User: What is the target, and where is its site?

Model: It is a DUF6922 domain-containing protein from Bacteroidota, possibly just one domain of it. The site is mostly helical and largely hydrophobic, with some lysine and arginine. All structures and outcomes here come from modelling, and none has been checked by experiment.

User: These are the sequences, numbered sequentially along each chain rather than by an antibody scheme.

Target: MARDQIKSNSIHISDLSKHLFWDVDSTSIDFEKNKRLIIHRVMDYGLFIDWKILIKLYGIEEIAKIAIQIIDLDKRSASLISLLSGIPKDQFKCYTTPPLMPQHWSF

Starting nanobody: QVQLQESGGGLVQAGGSLRLSCAASGSSSSFDGMGWYRQAPGKQREFVAISLDDIPLYAGSVKGRFTISRDNAKNTVYLQMNSLEPEDTAVYYCNVFDGFTGYWGQGTQVTVSA

Backbone model:
């Protein structure tokens, strides 16, 4: 329910896998300000332990709310979030937005 | 190939309890998630509960009444359903997944009479 609630044993950015933040100083990452970035990176590149941390931190409802808006979200991750949240796949933009280029091409 | 054996469904009066079980066979590794979905007549299949490794997640309508647990040594997930209501009547489906590959059970009927 409360999105900004912090547990007594605070989750730290160093608890997440280091490979997720290859292009930034991880000590500058804020869980509330950078929520969309963190969610997107864990969904695309995270290990299952990173998924568990994210669910403890934000809850599946908040993760799903953000994930449905991400056009280039990895579809396998979107399918898992759909399963866990109960939100149908057809509400996810990564499934409903026609690609401008073939999916195997980089932008 | 992975096969799922569900059990524990049946007929129960409102306020009663049932315990569902789902045993997965055909895989030597544990699953990332094991859980339960349900489908009432004329409705879409809906989420009930899932155990992500050791993290339980529940639909709001069952929170506090249902308890999910799993035995990884047996690749088995359980759903303890207490304080059952007629609105809990549905076919309950086991779901298990490893990474992005998921499997569904055949379903077990739960009927809660008023």
């Amino acid at each position: 329910m409360a999105r900004d609630q912090i547990k007594s044993n605070s989750i730290h950015i160093s608890d997440l896998s280091k490979h997720l933040f290859w292009d930034v100083d991880s000590t500058s990452i804020d869980f509330e300000k950078n929520k969309r970035l963190i969610i997107h990176r864990v969904m695309d590149y995270g290990l299952f332990i990173d998924w568990k941390i994210l669910i403890k931190l934000y809850g599946i409802e908040e993760i799903a709310k953000i994930a449905i808006q991400i056009i280039d979200l990895d579809k396998r991750s979107a399918s898992l979030i759909s399963l866990l949240s109960g939100i149908p796949k057809d509400q996810f933009k990564c499934y409903t937005t026609p690609p401008l280029m073939p999916q195997h091409w980089s932008f | 190939q992975v096969q799922l054996q569900e059990s524990g469904g049946g007929l129960v009066q409102a306020g009663g309890s049932l315990r569902l079980s789902c045993a997965a066979s055909g895989s030597s590794s544990s699953f990332d998630g094991m859980g339960w979905y349900r489908q009432a007549p004329g409705k879409q299949r809906e989420f009930v509960a899932i155990s992500l490794d050791d993290i339980p997640l529940y639909a709001g309508s069952v929170k506090g009444r249902f308890t999910i647990s799993r035995d990884n040594a047996k690749n088995t997930v359980y759903l303890q359903m207490n304080s059952l209501e007629p609105e809990d009547t549905a076919v309950y489906y086991c779901n298990v997944f490893d990474g992005f590959t998921g499997y569904w059970g055949q379903g077990t009927q739960v009927t809660v009479s008023a």

Swaps are in the binder, and each mutant is compared with the baseline, the best design so far. What does L52T in CDR2 do?

Model: The starting design has no reliable pose, so Leu52's partners are unknown. The mutant underperforms in silico. It also lacks a pose, so contacts offer no explanation.

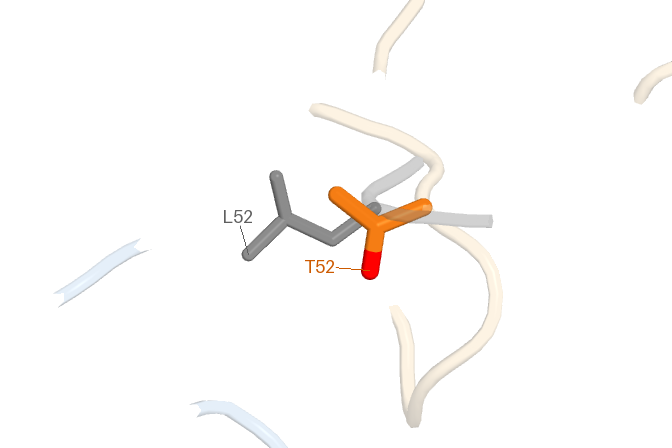
L52T, with no target residue near enough to draw; close-ups show old side chains in gray, new ones in orange and target residues in blue. Each close-up shows one of several predicted models, with close polar atoms joined by dashes; the text follows the consensus of the predictions, so the two can differ.

User: And D32G in CDR1?

Model: Asp32 has no assignable partners either. Removing its side chain is computed to be unfavorable, and the binder's placement stays uncertain.

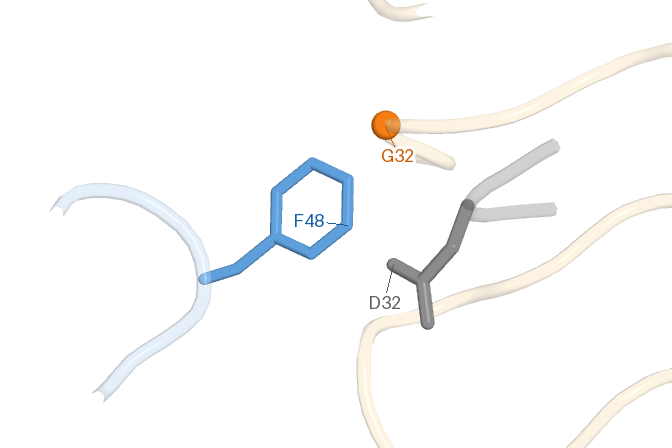
D32G with target Phe48.

User: What about L57M in CDR2?

Model: Leu57's contacts are likewise unknown. The mutant performs about the same in silico, still without a dependable pose. Both side chains are hydrophobic and similar in size, which may be why. Leucine stays.

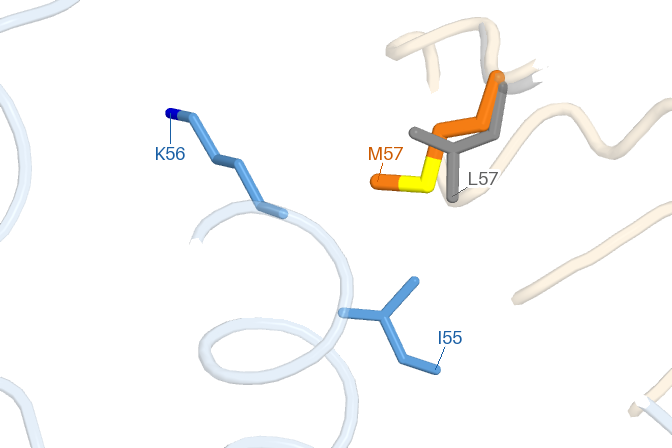
L57M with target Ile55 and Lys56.

User: How does I55G, also in CDR2, fare?

Model: Binder Ile55 has no established partners. With glycine, the design is less likely to bind, by the model, and no pose emerges to show why.

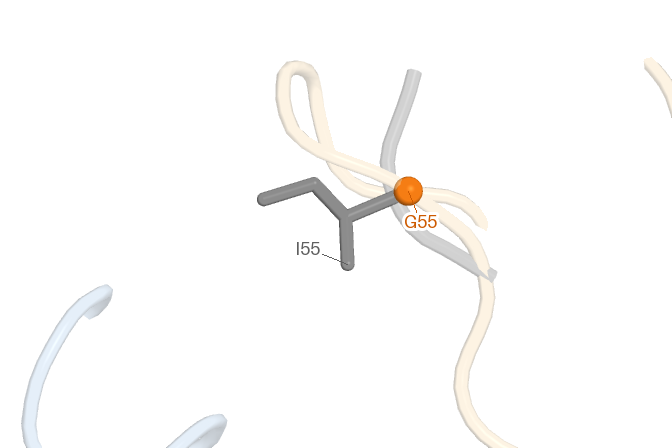
I55G, with no target residue near enough to draw.

User: What if D32K and L52S come together?

Model: Neither Asp32 nor Leu52 has known contacts. The pair underperforms in silico. The complex remains unresolved, and the swaps' effects cannot be separated.

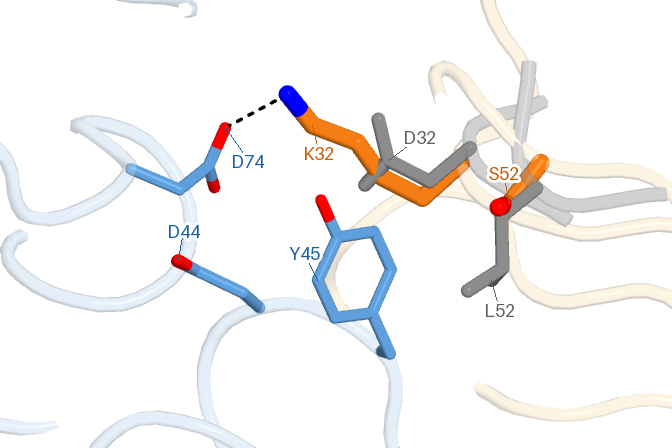
L52S and D32K with target Asp44, Tyr45 and Asp74.

User: What does L52F do?

Model: It replaces the same unplaced leucine with an aromatic ring. The mutant outperforms the starting design in silico and becomes the baseline. A credible pose appears, with binder Phe52 against target Phe48, Ile55 and Leu84. The broad ring probably covers this hydrophobic patch better than leucine or threonine can.

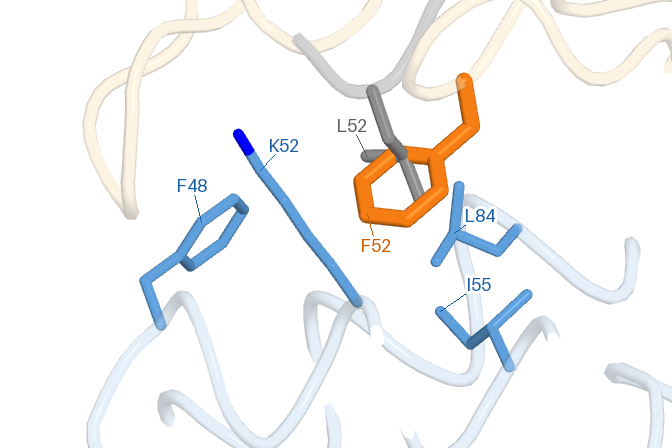
L52F with target Phe48, Lys52, Ile55 and Leu84.

User: How about S29G with I50P?

Model: Ser29 in CDR1 makes no lasting contact, while Ile50 in CDR2 rests on target Leu83 and Leu84. The combination is computed to be unfavorable. The pose becomes uncertain, perhaps through altered packing or loop shape.

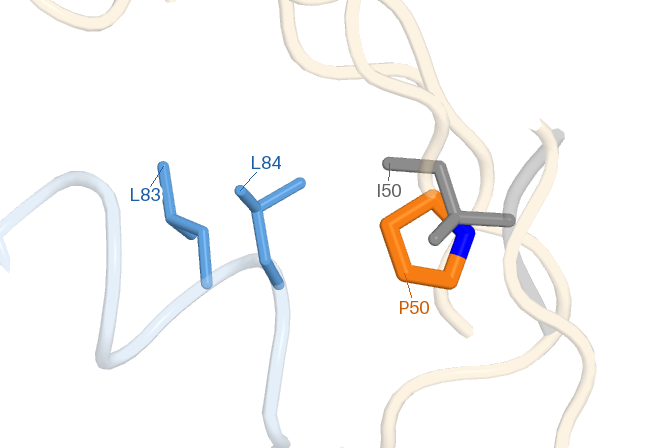
I50P with target Leu83 and Leu84.

User: And D32E with I50M?

Model: Binder Asp32 lies against target Phe48, and binder Ile50 against target Leu83 and Leu84. This mutant is far less likely to bind, by the model. It has no reliable pose; either longer side chain might fit poorly.

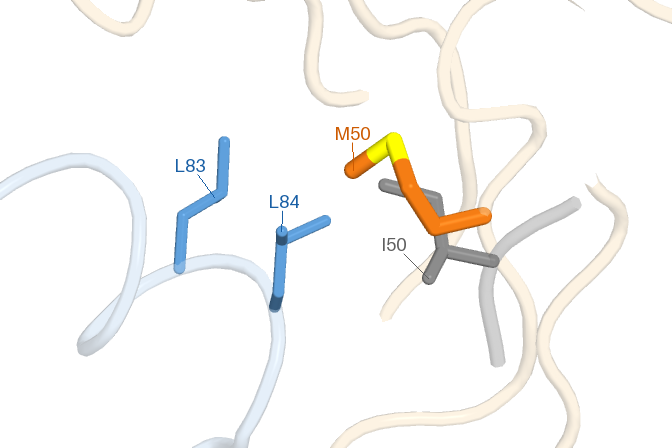
I50M with target Leu83 and Leu84.

User: What happens with D32R and F97M?

Model: Asp32 touches target Phe48, and Phe97 in CDR3 covers target Leu80, Leu83 and Leu84. Together the swaps underperform by a wide margin in silico. The binder no longer settles in place, possibly because of the reversed charge, the lost ring or both.

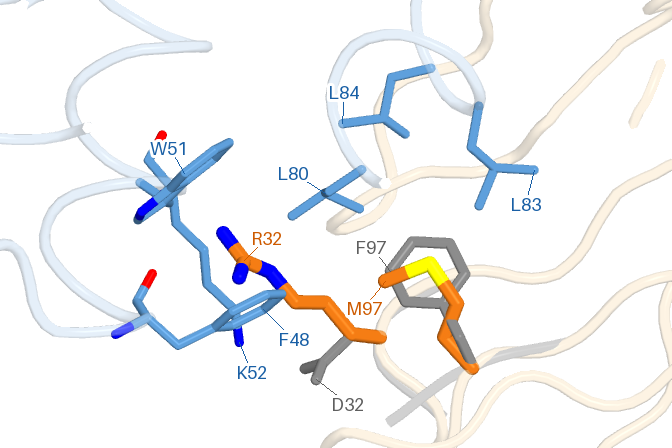
F97M and D32R with target Phe48, Trp51, Lys52, Leu80, Leu83 and Leu84.

User: What about F97Y alone?

Model: Phe97 sits on that same leucine cluster. Adding a hydroxyl is computed to be strongly unfavorable. No dependable pose remains, plausibly because a polar group is costly to bury among leucines.

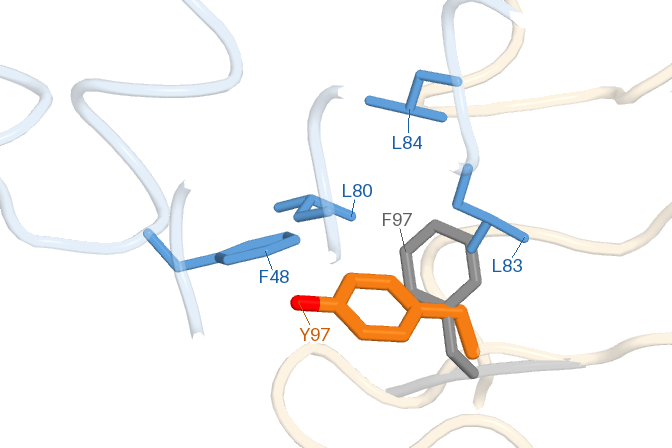
F97Y with target Phe48, Leu80, Leu83 and Leu84.

User: And F52R with F97L?

Model: Binder Phe52 meets target Phe48, Ile55 and Leu84, while Phe97 meets the leucine cluster. The model makes this mutant much less likely to bind. Its placement is unclear. Both rings are gone and a charge enters a hydrophobic patch, so either swap could be responsible.

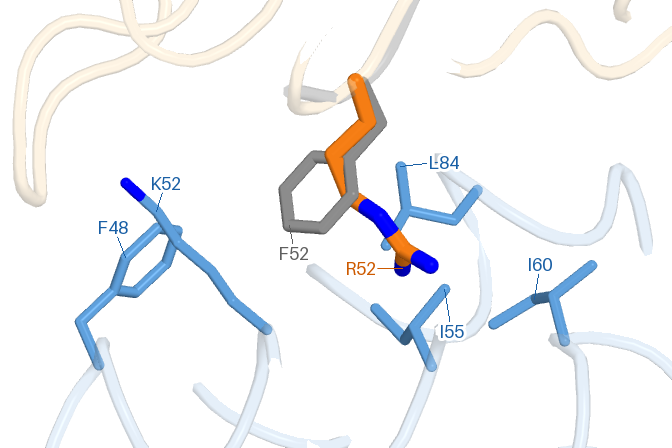
F52R with target Phe48, Lys52, Ile55, Ile60 and Leu84.

User: What does I50P do by itself?

Model: Ile50 contacts target Leu83 and Leu84. Proline underperforms in silico, leaving no trustworthy pose. In this background, its shorter reach or constrained backbone may disturb the fit.

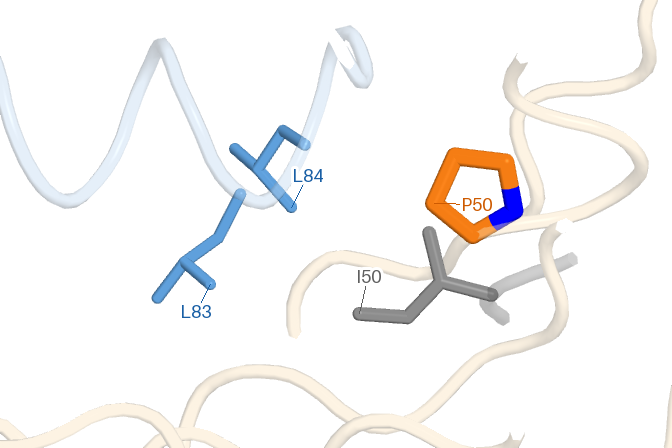
I50P with target Leu83 and Leu84.

User: How does D32F fare?

Model: Asp32 borders target Phe48. The swap is computed to be highly unfavorable, and the pose dissolves. Since glycine also underperforms here, bulk alone seems insufficient as an explanation; aspartate's charge or its effect on the loop may matter.

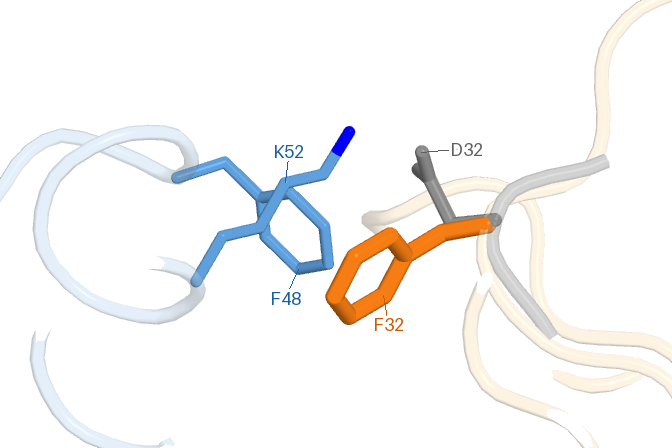
D32F with target Phe48 and Lys52.

User: What about I50P with T101V?

Model: Ile50 leans on target Leu83 and Leu84, while Thr101 in CDR3 has no steady partner. This mutant greatly outperforms the baseline in silico and replaces it.

Pro50 touches target Leu84, and Val101 makes no steady contact. Binder Asp54 gains a salt bridge to target Lys52, and binder Ile55 now meets target Ile55 and Lys56. Because proline alone underperforms, valine evidently matters, perhaps by shaping CDR3. Without T101V alone, proline's contribution stays unknown.

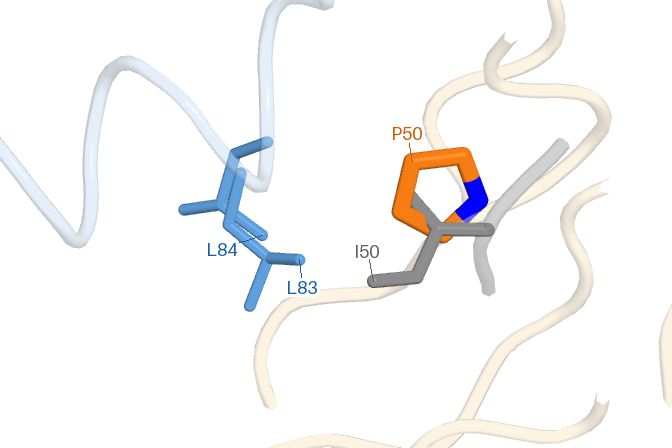
I50P with target Leu83 and Leu84.

User: And F52L with N95M?

Model: Binder Phe52 now spans target Phe48, Trp51, Lys52, Ile55 and Leu84, and Asn95 in CDR3 touches target Leu83. The pair is far less likely to bind, by the model.

Met95 keeps that contact, but Leu52 misses target Trp51 and Leu84. Binder Asp32 gains a salt bridge to target Lys52 as Asp54 loses its own, amid other packing shifts. Reduced coverage at position 52 is a plausible cause, though N95M may contribute.

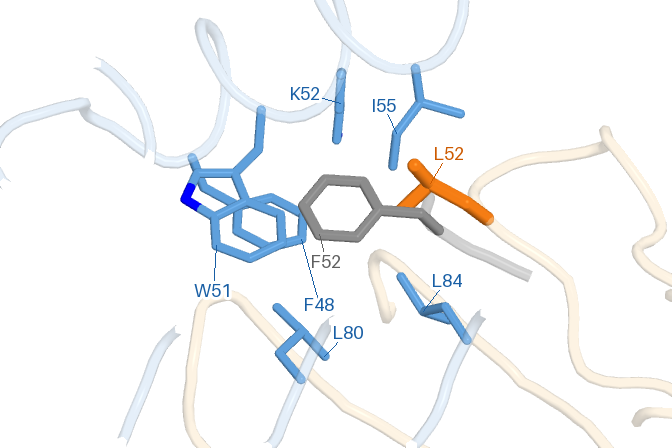
F52L with target Phe48, Trp51, Lys52, Ile55, Leu80 and Leu84.

User: What does I55G do on this baseline?

Model: Binder Ile55 lies against target Lys52, Ile55 and Lys56. Glycine underperforms heavily in silico, with no reliable pose. It probably sacrifices packing against the isoleucine and the lysines' hydrocarbon stems, and may loosen CDR2.

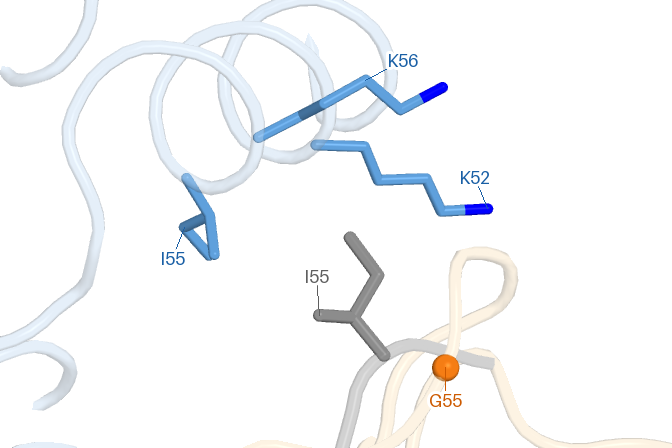
I55G with target Lys52, Ile55 and Lys56.

User: How about D53N with G99I?

Model: Asp53 in CDR2 touches target Lys52 and forms a salt bridge with it; Gly99 in CDR3 just grazes target Phe48. These swaps are computed to be very unfavorable. The pose is lost, which could reflect the missing charge, crowding by isoleucine or both.

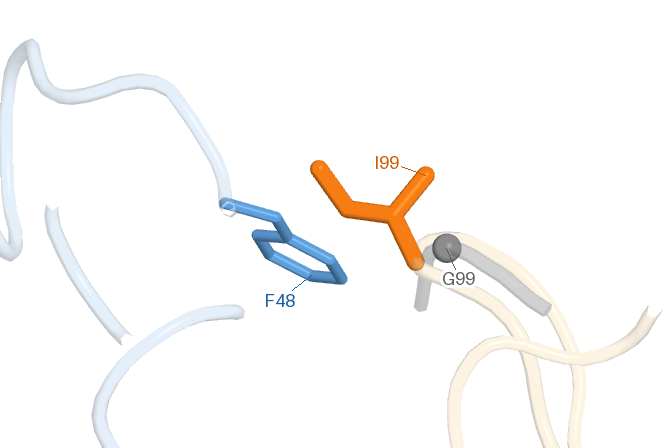
G99I with target Phe48.

User: And F97L on its own?

Model: Phe97 covers target Leu80, Leu83 and Leu84. With leucine, binding is less likely, by the model. Leu97 keeps the first two but misses Leu84. Binder Phe52 loses target Trp51, and Asp32 replaces Asp54 in bridging to target Lys52. Although binder Leu57 gains target Glu61 and Ser85, the smaller side chain at 97 seems to fill the cluster less well.

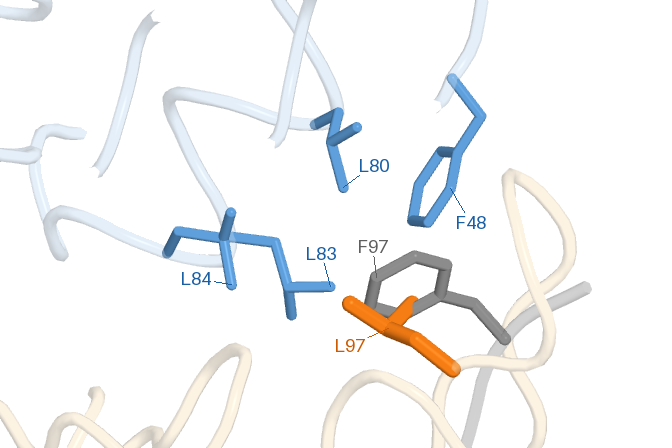
F97L with target Phe48, Leu80, Leu83 and Leu84.

User: What does D98R in CDR3 do?

Model: Asp98 has no persistent target contact. The mutant outperforms the baseline in silico and is carried forward. Arg98 has no persistent contact either, so the contacts don't explain the gain.

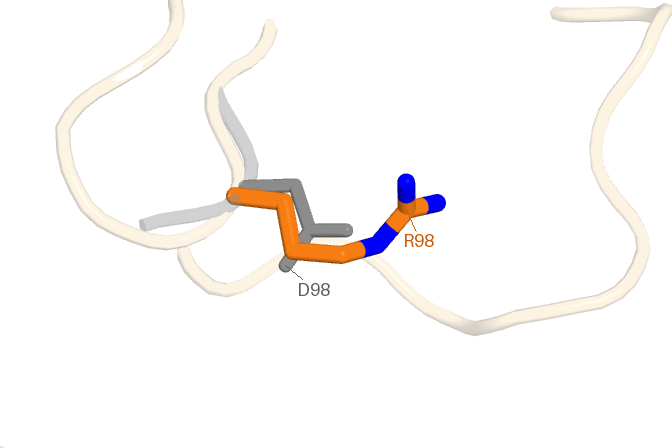
D98R, with no target residue near enough to draw.

User: Which design comes out best overall?

Model: The one carrying I50P, L52F, D98R and T101V. It far outperforms the start in silico, and its interface is predicted with confidence.

Final nanobody: QVQLQESGGGLVQAGGSLRLSCAASGSSSSFDGMGWYRQAPGKQREFVAPSFDDIPLYAGSVKGRFTISRDNAKNTVYLQMNSLEPEDTAVYYCNVFRGFVGYWGQGTQVTVSA

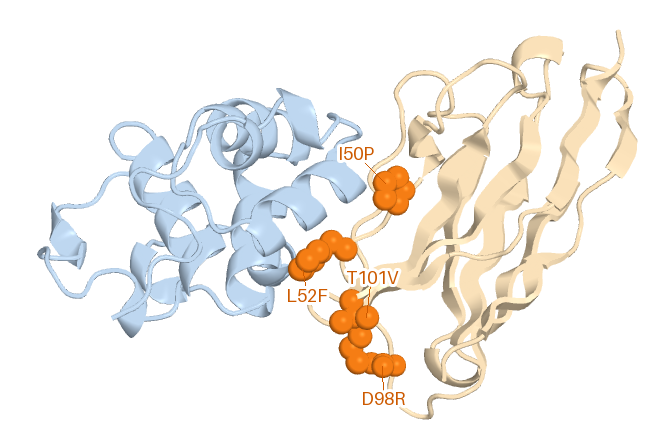
The final complex, with the target pale blue, the binder pale orange and side chains that differ from the start as orange spheres.

User: So what does this target want from a binder?

Model: The predictions favor hydrophobic coverage with acidic residues alongside. Binder Phe52 covers target Phe48, Trp51, Lys52 and Ile55, while Phe97 covers target Phe48, Leu80, Leu83 and Leu84. Binder Asp53 and Asp54 form salt bridges to target Lys52, and binder Ile55 adds neighboring packing.

Other contacts come from positions never varied. Binder Phe100 reaches target Phe48, Trp51, Arg76, Ser77 and Leu80. In the framework, Tyr37 hydrogen-bonds to the backbone of target Leu83, Trp104 touches that leucine, and Phe47 meets target Ser85 and Gly86.

The predictions also favor keeping binder Asp32, adding Arg98, and using Pro50 only with Val101. They disfavor smaller or polar replacements for the phenylalanines at 52 and 97, even tyrosine at 97, as well as glycine at 55 and glycine or phenylalanine at 32.